# Nanobody substitutions against a sigma factor domain

Our target is the RNA polymerase sigma factor 70 region 4 type 2 domain-containing protein from Planctomycetes bacterium RBG_19FT_COMBO_48_8.

Target sequence: MVEEISQRINNAMAHLPYEQQEVVIMHLQGELKFKEIAKAQGVSVGTVQSRYLYGLRKLRSLLNGEMEK

Starting nanobody, numbered sequentially along its chain: QVQLVESGGGLVQTGGSLRLSCAASGRTSLILATGWFRQAPGKEREFVSSILKYGGGAFYANSVKGRFTISRDNAKNTVYLQMNSLKAEDTAVYYCAALGFNIEPGLVKLFTYYWGQGTQVTVSS

Computed backbone of the complex, before any changes:
Amino acid sequence: MVEEISQRINNAMAHLPYEQQEVVIMHLQGELKFKEIAKAQGVSVGTVQSRYLYGLRKLRSLLNGEMEK
Amino acid sequence: QVQLVESGGGLVQTGGSLRLSCAASGRTSLILATGWFRQAPGKEREFVSSILKYGGGAFYANSVKGRFTISRDNAKNTVYLQMNSLKAEDTAVYYCAALGFNIEPGLVKLFTYYWGQGTQVTVSS
Repeated sequence: MVEEISQRINNAMAHLPYEQQEVVIMHLQGELKFKEIAKAQGVSVGTVQSRYLYGLRKLRSLLNGEMEK
Repeated sequence: QVQLVESGGGLVQTGGSLRLSCAASGRTSLILATGWFRQAPGKEREFVSSILKYGGGAFYANSVKGRFTISRDNAKNTVYLQMNSLKAEDTAVYYCAALGFNIEPGLVKLFTYYWGQGTQVTVSS
């Protein structure tokens, strides 16, 4: 059960575009603020916010699809 | 659950290189990403680098881009940090950390963190 969910999350992470992977990992694991990530990626804070939201929505959508059955 | 053991720290001169290793054991199937943090005396812990377990994504703090390279060998459950062009500012205790899936009850926190004991890196002029 837990290993199946972990495998699905790993698969979903691997399928995100790189810039979304980077924002998700840097913010969640690295504890970087969006302004710091924006400087690292060379984009606006608004772009970083969008990348984070899209990445999280994709992951959450996969988890919700499993739980709605 | 997951245990992380760092190695490869030491004393090195400015401009030198070191390679850190982080060996994972236990329920390594729960790992999503493994990386490195560092903490110098009197300072807050800071992110250095991380790599996804699958898919090849690797990420770096601005302060180390171009100098540090993270890699992994999944057959050995080991992540490496190659540190080149070392500066005095890189002096710190380096911690291996893994972001993993939380196996505790409930859905409030799906992720948890596993930490190694730390290895000292000292860069002298």

Every structure and outcome we discuss comes from computation rather than measurement.

## p.Val108Ile

We try p.Val108Ile, and predicted binding to the target rises. In the binder's CDR3, Val108 has no lasting contact with the target, whereas isoleucine just reaches target Leu63 and Met67. The extra carbon plausibly brings a nonpolar side chain closer to a nonpolar patch, though the contact is light. This design becomes our baseline, the best so far and the one we build on.

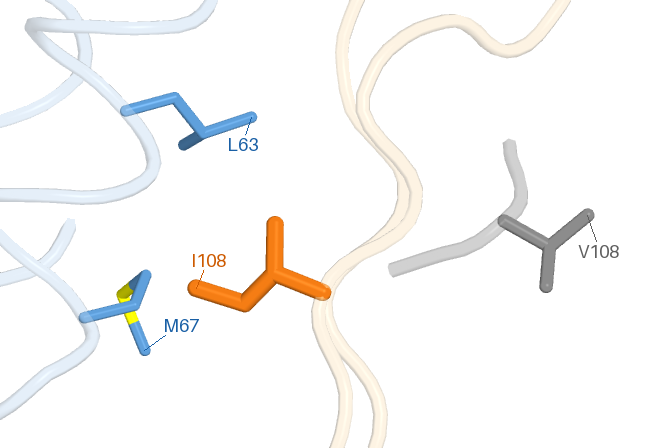
Here is p.Val108Ile near target Leu63 and Met67, with the old binder overlaid on the new pose, the old side chain gray, the new one orange and target residues blue. These views use one predicted model apiece and draw its polar contacts as dashes; the text counts only contacts that most of the models share.

## p.Tyr113Ser

The p.Tyr113Ser variant shows better predicted binding. In CDR3, Tyr113 lies against target Leu28 and hydrogen-bonds to its backbone. Serine instead rests on target Gln29 and hydrogen-bonds to Glu31, so a small hydroxyl seems to suit this polar spot. CDR1 also adjusts, with binder Leu32 taking over from Ile31 the backbone hydrogen bond to target Asn10. We carry Ser113 forward.

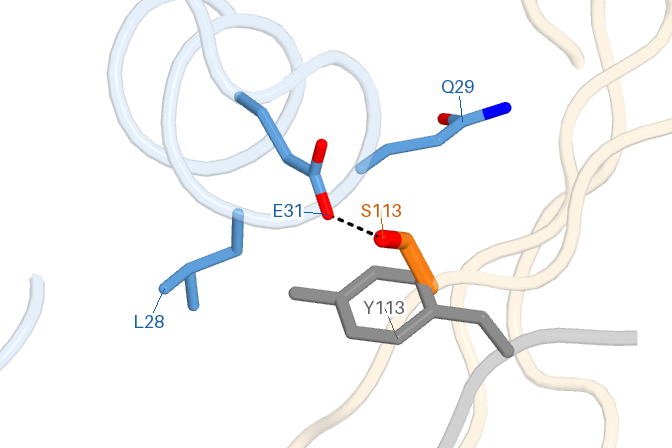
We see p.Tyr113Ser beside target Leu28, Gln29 and Glu31.

## p.Leu32Arg/p.Ala33Ile

With p.Leu32Arg/p.Ala33Ile on the binder, predicted binding falls far below the baseline. In CDR1, Leu32 normally sits against target Ser6 and Ile9, while Ala33 grazes Ile25 and Gln29. The new design has no reliable pose, so we cannot read its contacts. A charge beside target Ile9 or crowding at binder position 33 could be responsible, and we keep neither substitution.

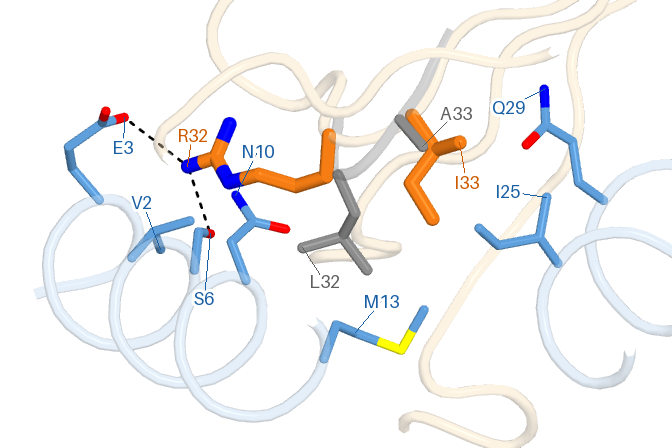
This view shows p.Leu32Arg/p.Ala33Ile with target residues including Ser6, Asn10, Ile25 and Gln29.

## p.Leu52Gln/p.Phe111Pro

We try p.Leu52Gln/p.Phe111Pro, and binding drops in the model. In CDR2, Leu52 leans on target Met13, whereas glutamine turns to Asn10 and hydrogen-bonds to its backbone. In CDR3, proline gives up the contact Phe111 makes with target Leu28. Two hydrophobic contacts go at once, and new hydrogen bonds, including one from binder Trp115 to target Glu31, apparently fail to compensate. We cannot divide the blame, and the baseline stands.

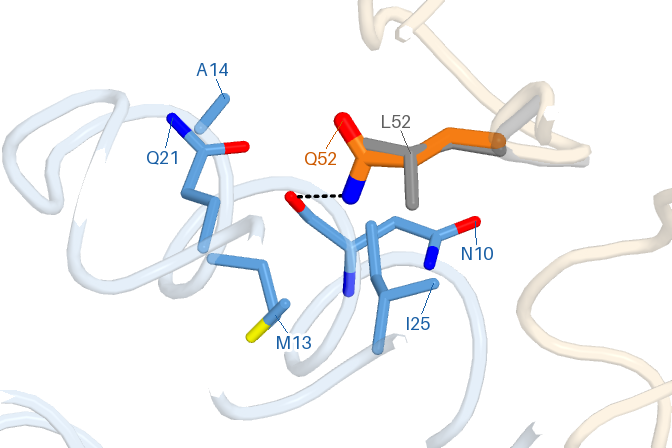
Here p.Leu52Gln appears among target Asn10, Met13, Ala14, Gln21 and Ile25.

## p.Leu99Lys

The p.Leu99Lys variant shows essentially unchanged predicted binding. Leu99 in CDR3 covers target Leu28 and Gln29. Lysine still lies along Gln29 and adds a hydrogen bond to the Leu28 backbone, so its long chain may partly stand in for leucine. The pose shifts too, moving binder Leu32 from target Ser6 and Ile9 toward Asn10 and Met13. The exchanges seem to balance, and we keep Leu99.

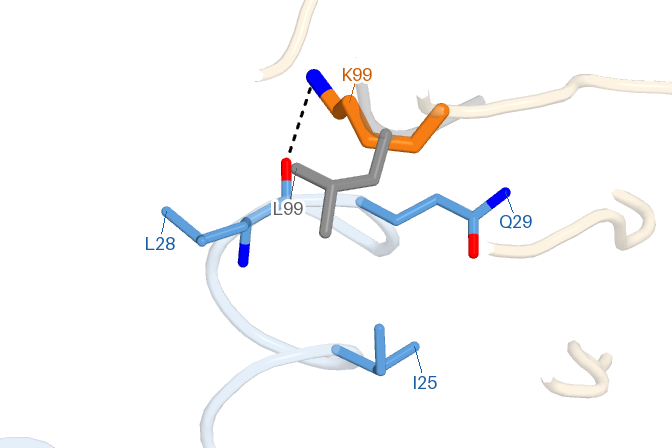
We see p.Leu99Lys with target Ile25, Leu28 and Gln29.

## p.Ser29Val

With p.Ser29Val on the binder, predicted binding is level with the baseline. Ser29 in CDR1 makes a backbone hydrogen bond with target Ser6. Valine preserves it and adds contact with target Val2 and Glu3, yet that extra surface brings no clear benefit. Serine stays.

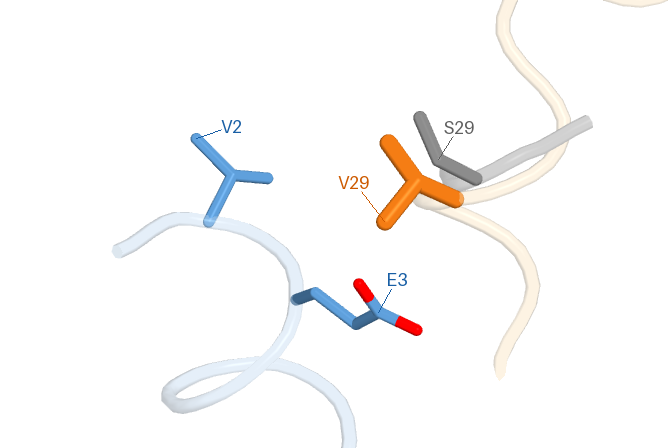
This close-up places p.Ser29Val beside target Val2 and Glu3.

## p.Ser29His

We try p.Ser29His, and modelled binding holds steady. Histidine touches target Val2 and retains the same backbone hydrogen bond to Ser6. With a hydroxyl, a branched hydrocarbon and a ring all faring alike, we can infer that side-chain identity matters little here. The baseline is unchanged.

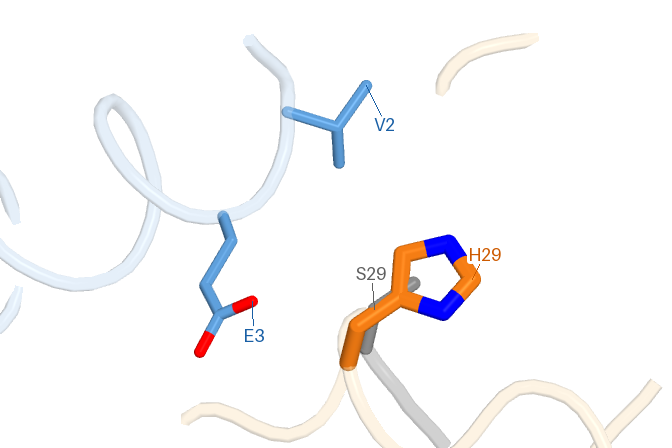
Here is p.Ser29His next to target Val2 and Glu3.

## p.Leu52Asn

The p.Leu52Asn variant shows poorer predicted binding. Where the CDR2 leucine rests on target Met13, the polar asparagine only skims Asn10, Met13 and Gln21. Binder Phe111 picks up target Ile9, but that does not rescue the design. This time position 52 changes alone, giving us firmer grounds to think it needs a hydrophobic side chain. We keep leucine.

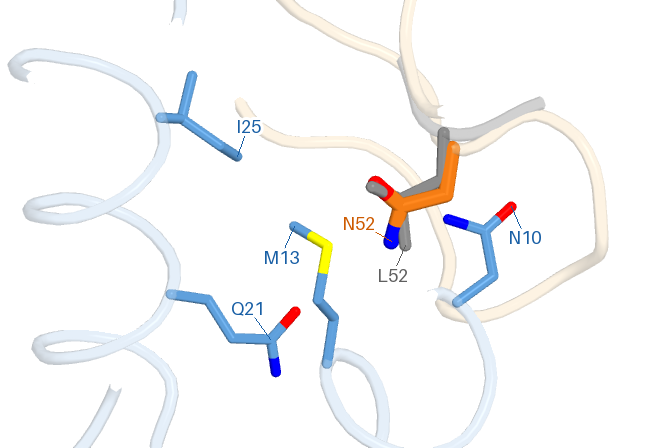
We see p.Leu52Asn among target Asn10, Met13, Gln21 and Ile25.

## p.Gly35Asn

With p.Gly35Asn on the binder, predicted binding is far weaker than the baseline's. Gly35, at the end of CDR1, lies just within reach of target Gln29. With asparagine there, no dependable pose emerges. Glycine may leave room that Gln29 or the nanobody's own fold requires, but we have no contacts to confirm that. Glycine stays.

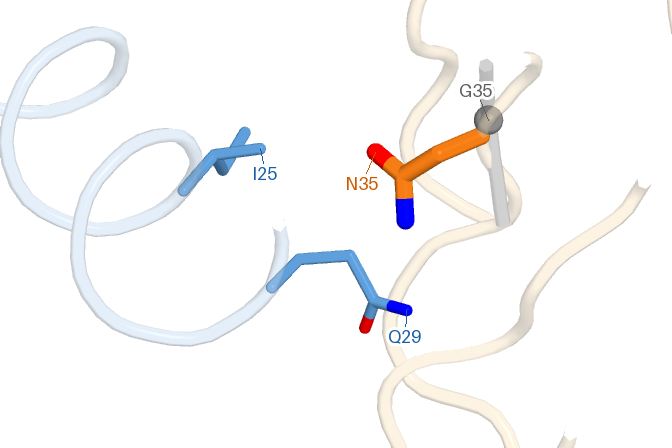
This view shows p.Gly35Asn with target Ile25 and Gln29.

## p.Ala33Ser/p.Gly55Val

We try p.Ala33Ser/p.Gly55Val, and binding rises in the model. In CDR1, Ala33 only brushes target Ile25 and Gln29, whereas serine adds a hydroxyl that hydrogen-bonds to Gln29. In CDR2, Gly55 has no persistent contact, whereas valine settles against target Asn10 and Asn11. Binder Phe59 also gains contact with target Glu22. Either substitution could explain the improvement, so the credit belongs to the pair, and both enter the baseline.

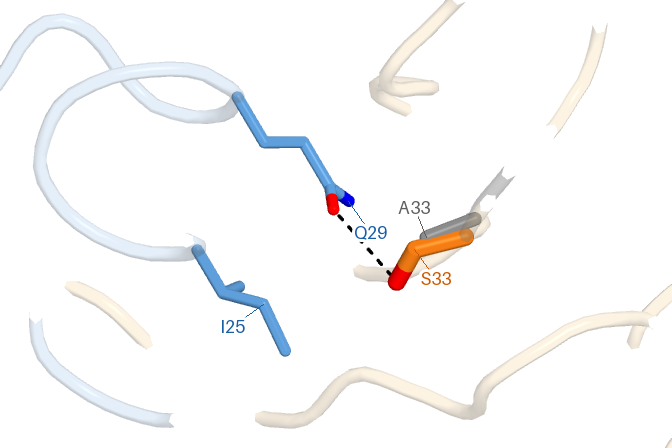
Here p.Ala33Ser appears beside target Ile25 and Gln29.

## p.Ala98Pro

The p.Ala98Pro variant shows much poorer predicted binding. At this CDR3 position, alanine and proline both make only glancing contact with target Gln29, so the local contacts tell us little. Farther away, binder Leu32 loses target Ser6 and its backbone hydrogen bond to Asn10, although binder Val55 and Ile108 gain contacts. Proline restricts the backbone and removes its amide hydrogen, which may distort the base of the loop. We keep Ala98.

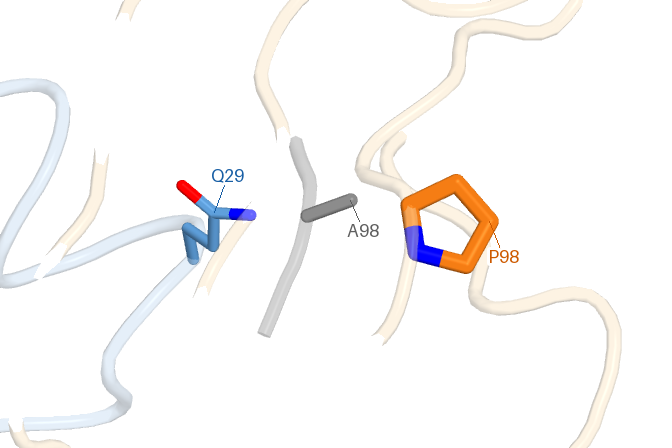
We see p.Ala98Pro near target Gln29.

## p.Ser29Arg

With p.Ser29Arg on the binder, predicted binding stays flat against the baseline. Like serine in the current design, arginine touches target Glu3 and keeps the backbone hydrogen bond to Ser6. The opposite charges form no salt bridge here, and elsewhere binder Arg45 loses its salt bridge to target Glu31. This CDR1 position again looks permissive, and we retain serine.

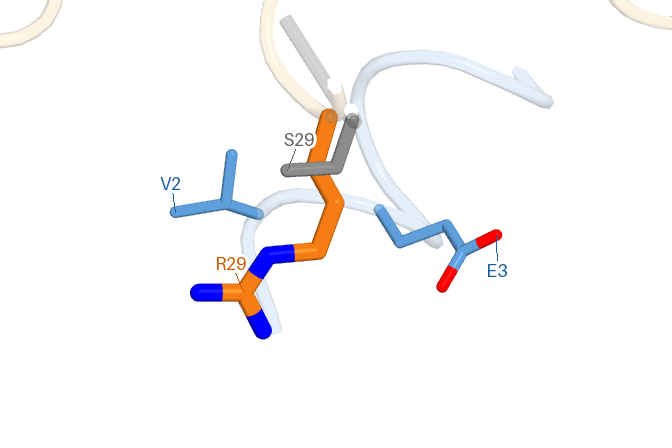
This close-up shows p.Ser29Arg with target Val2 and Glu3.

## p.Phe111Met

We try p.Phe111Met, and predicted binding holds steady. In CDR3, Phe111 now contacts target Leu28, Leu56 and Leu63. Methionine lets go of Leu56 but keeps the other two. A flexible hydrophobic chain therefore seems to serve these leucines about as well as an aromatic ring. With no gain, Phe111 remains.

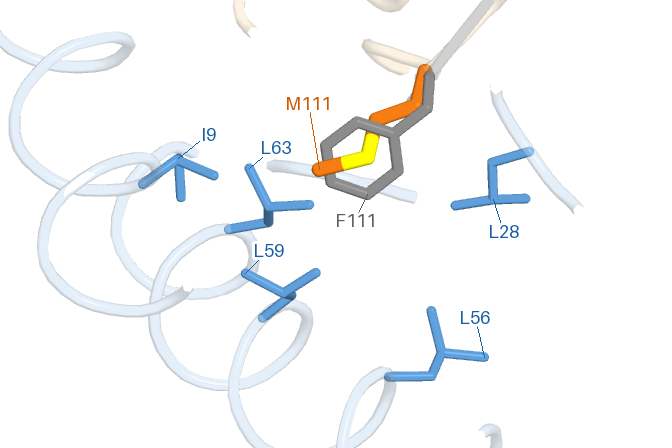
Here is p.Phe111Met among target Ile9, Leu28, Leu56, Leu59 and Leu63.

## p.Ala98Met

The p.Ala98Met variant shows about the same modelled binding. Methionine, like alanine, hardly meets target Gln29. Elsewhere, binder Tyr54 gains a hydrogen bond to target Glu3, while binder Arg45 loses its salt bridge to Glu31. Since a larger side chain is tolerated, the earlier trouble with proline probably concerns the backbone rather than size. Alanine stays.

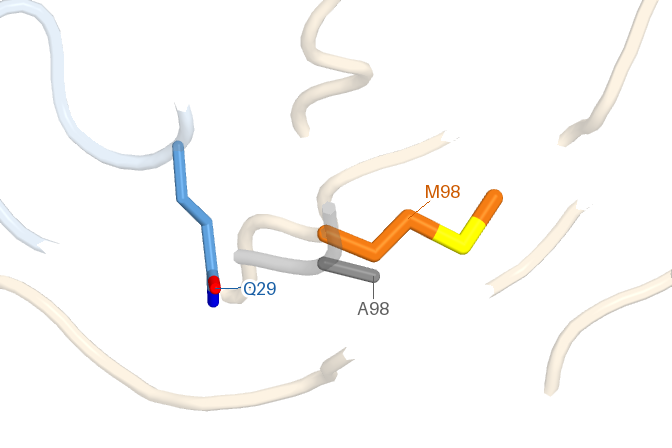
We see p.Ala98Met close to target Gln29.

## p.Phe101Ala

With p.Phe101Ala on the binder, predicted binding is about even with the baseline. In CDR3, Phe101 nestles against target Ile5, Ile9 and Leu63, while alanine manages only a faint touch on Ile9. We might expect a penalty for removing so much hydrophobic surface, and the contacts do not explain its absence. A residue can look central without being essential to the prediction. The baseline keeps Phe101.

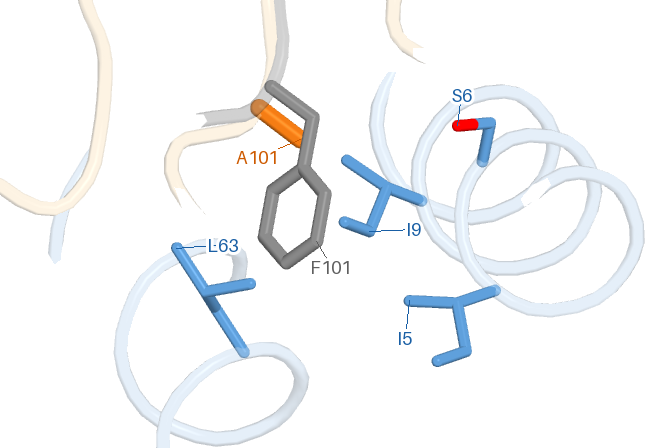
This view places p.Phe101Ala among target Ile5, Ser6, Ile9 and Leu63.

## p.Ser113Asp

We try p.Ser113Asp, and binding drops sharply in the model. Ser113 in CDR3 touches target Gln29 and hydrogen-bonds to Glu31, but aspartate holds neither contact. Other contacts rearrange, and binder Arg45 loses its hydrogen bond to the backbone of target Gly30. The likely cause is charge: aspartate replaces a hydrogen-bond donor with a carboxylate that would repel target Glu31. We keep serine.

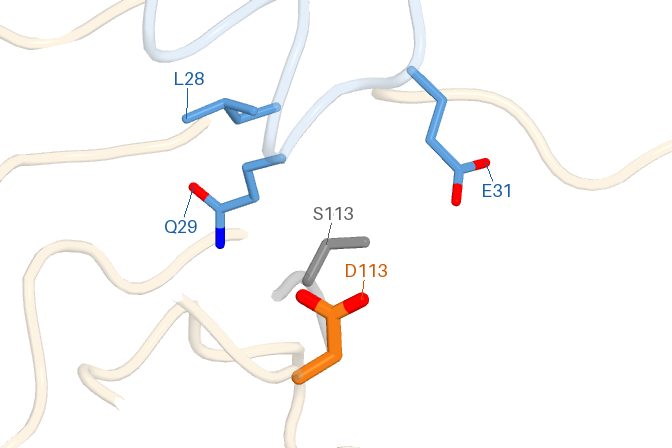
Here p.Ser113Asp appears with target Leu28, Gln29 and Glu31.

## p.Leu30Ser/p.Leu32Ile

The p.Leu30Ser/p.Leu32Ile variant shows no clear change in predicted binding. Both substitutions are in CDR1. At position 30, leucine and serine alike only graze target Val2 and Ser6. At position 32, isoleucine keeps target Ile9 but loses Ser6 and the backbone hydrogen bond to Asn10. Binder Val55 gains a backbone hydrogen bond to that same asparagine, which may compensate. The baseline stays as it is.

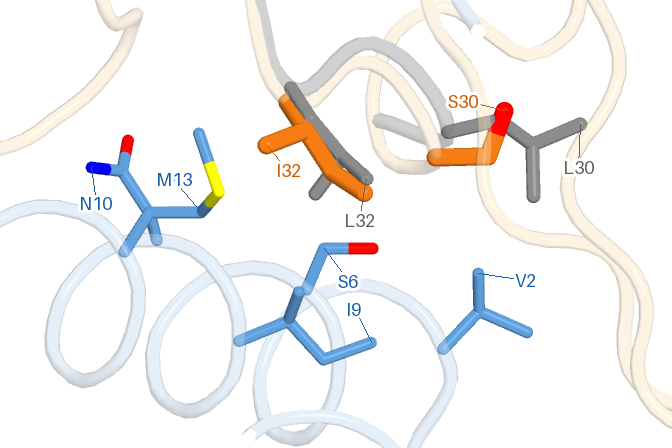
We see p.Leu30Ser/p.Leu32Ile along target Val2, Ser6, Ile9, Asn10 and Met13.

## p.Ala97Pro

With p.Ala97Pro on the binder, predicted binding matches the baseline. Ala97, at the start of CDR3, makes a backbone hydrogen bond with target Gln29. Proline keeps that bond, presumably through its carbonyl, and adds contact with the same residue. Notice how differently proline fares here and at neighboring position 98, suggesting that its cost depends on local backbone geometry. We retain alanine.

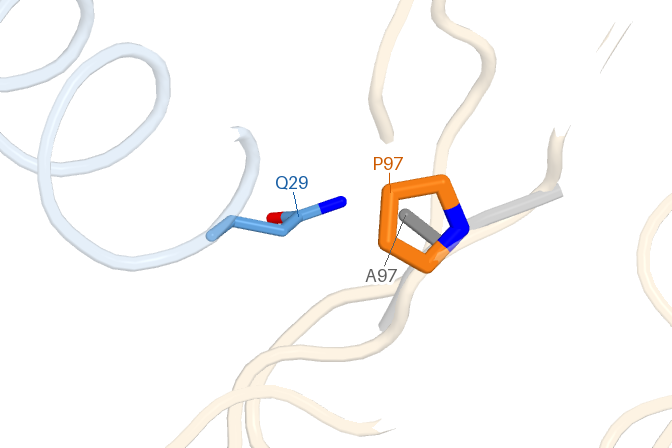
This close-up shows p.Ala97Pro beside target Gln29.

## p.Leu30Ser/p.Pro105Gly

We try p.Leu30Ser/p.Pro105Gly, and predicted binding rises. Position 30 in CDR1 still only skims target Val2 and Ser6, and position 105 in CDR3 has no stable contact before or after. The differences lie elsewhere: binder Ile103 gains target Ile5, and binder Ile108 gains Ile9 and Met67. Meanwhile, binder Phe101 and Phe111 release target Leu63, and binder Leu52 releases Ala14. Glycine may free CDR3 to settle differently, but neither substitution is tested alone. We carry both forward.

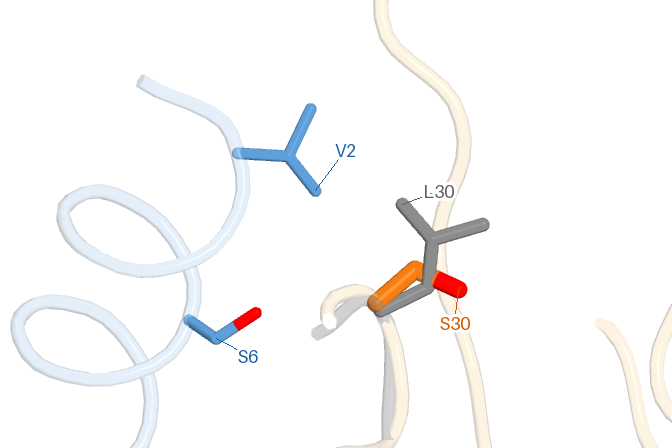
Here is p.Leu30Ser near target Val2 and Ser6.

## The resulting design and what the target favors

Our best design overall carries p.Leu30Ser/p.Ala33Ser/p.Gly55Val/p.Pro105Gly/p.Val108Ile/p.Tyr113Ser. Its predicted binding is far better than that of the starting nanobody, and its interface is modelled with confidence.

Final sequence: QVQLVESGGGLVQTGGSLRLSCAASGRTSSILSTGWFRQAPGKEREFVSSILKYVGGAFYANSVKGRFTISRDNAKNTVYLQMNSLKAEDTAVYYCAALGFNIEGGLIKLFTSYWGQGTQVTVSS

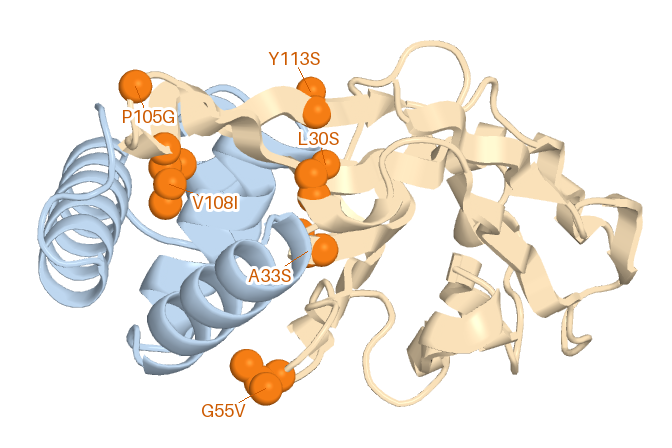
We see the whole final complex, with the target pale blue, the binder pale orange and the side chains that differ from the start as orange spheres.

So what does this target want? Around target Gln29, the predictions favor small, neutral hydrogen-bonding partners. Binder Ser33, Ser50 and the Ala97 backbone all bond to that glutamine, while Ser113 touches it and bonds to target Glu31. Binder Phe37 and Leu99 rest against Gln29 too, and Gly35 is best left alone.

On the target's nonpolar surfaces, the predictions favor hydrophobic side chains: binder Leu52 on Met13, Ile108 on Ile9 and Met67, and Phe111, or methionine, on Leu28. Along the target's first helix, binder Leu32 covers Ser6 and Ile9, and Val55 covers Asn10 and Asn11. Binder Phe47 and Phe59 contact the helix that holds target Tyr18 through Met26, though neither is varied here. Binder positions 29, 99 and 101 tolerate the replacements tried without gaining from them.

Finally, the predictions argue against a polar amide at binder position 52, asparagine at 35, proline at 98, arginine at 32 combined with isoleucine at 33, and a negative charge at 113 beside target Glu31.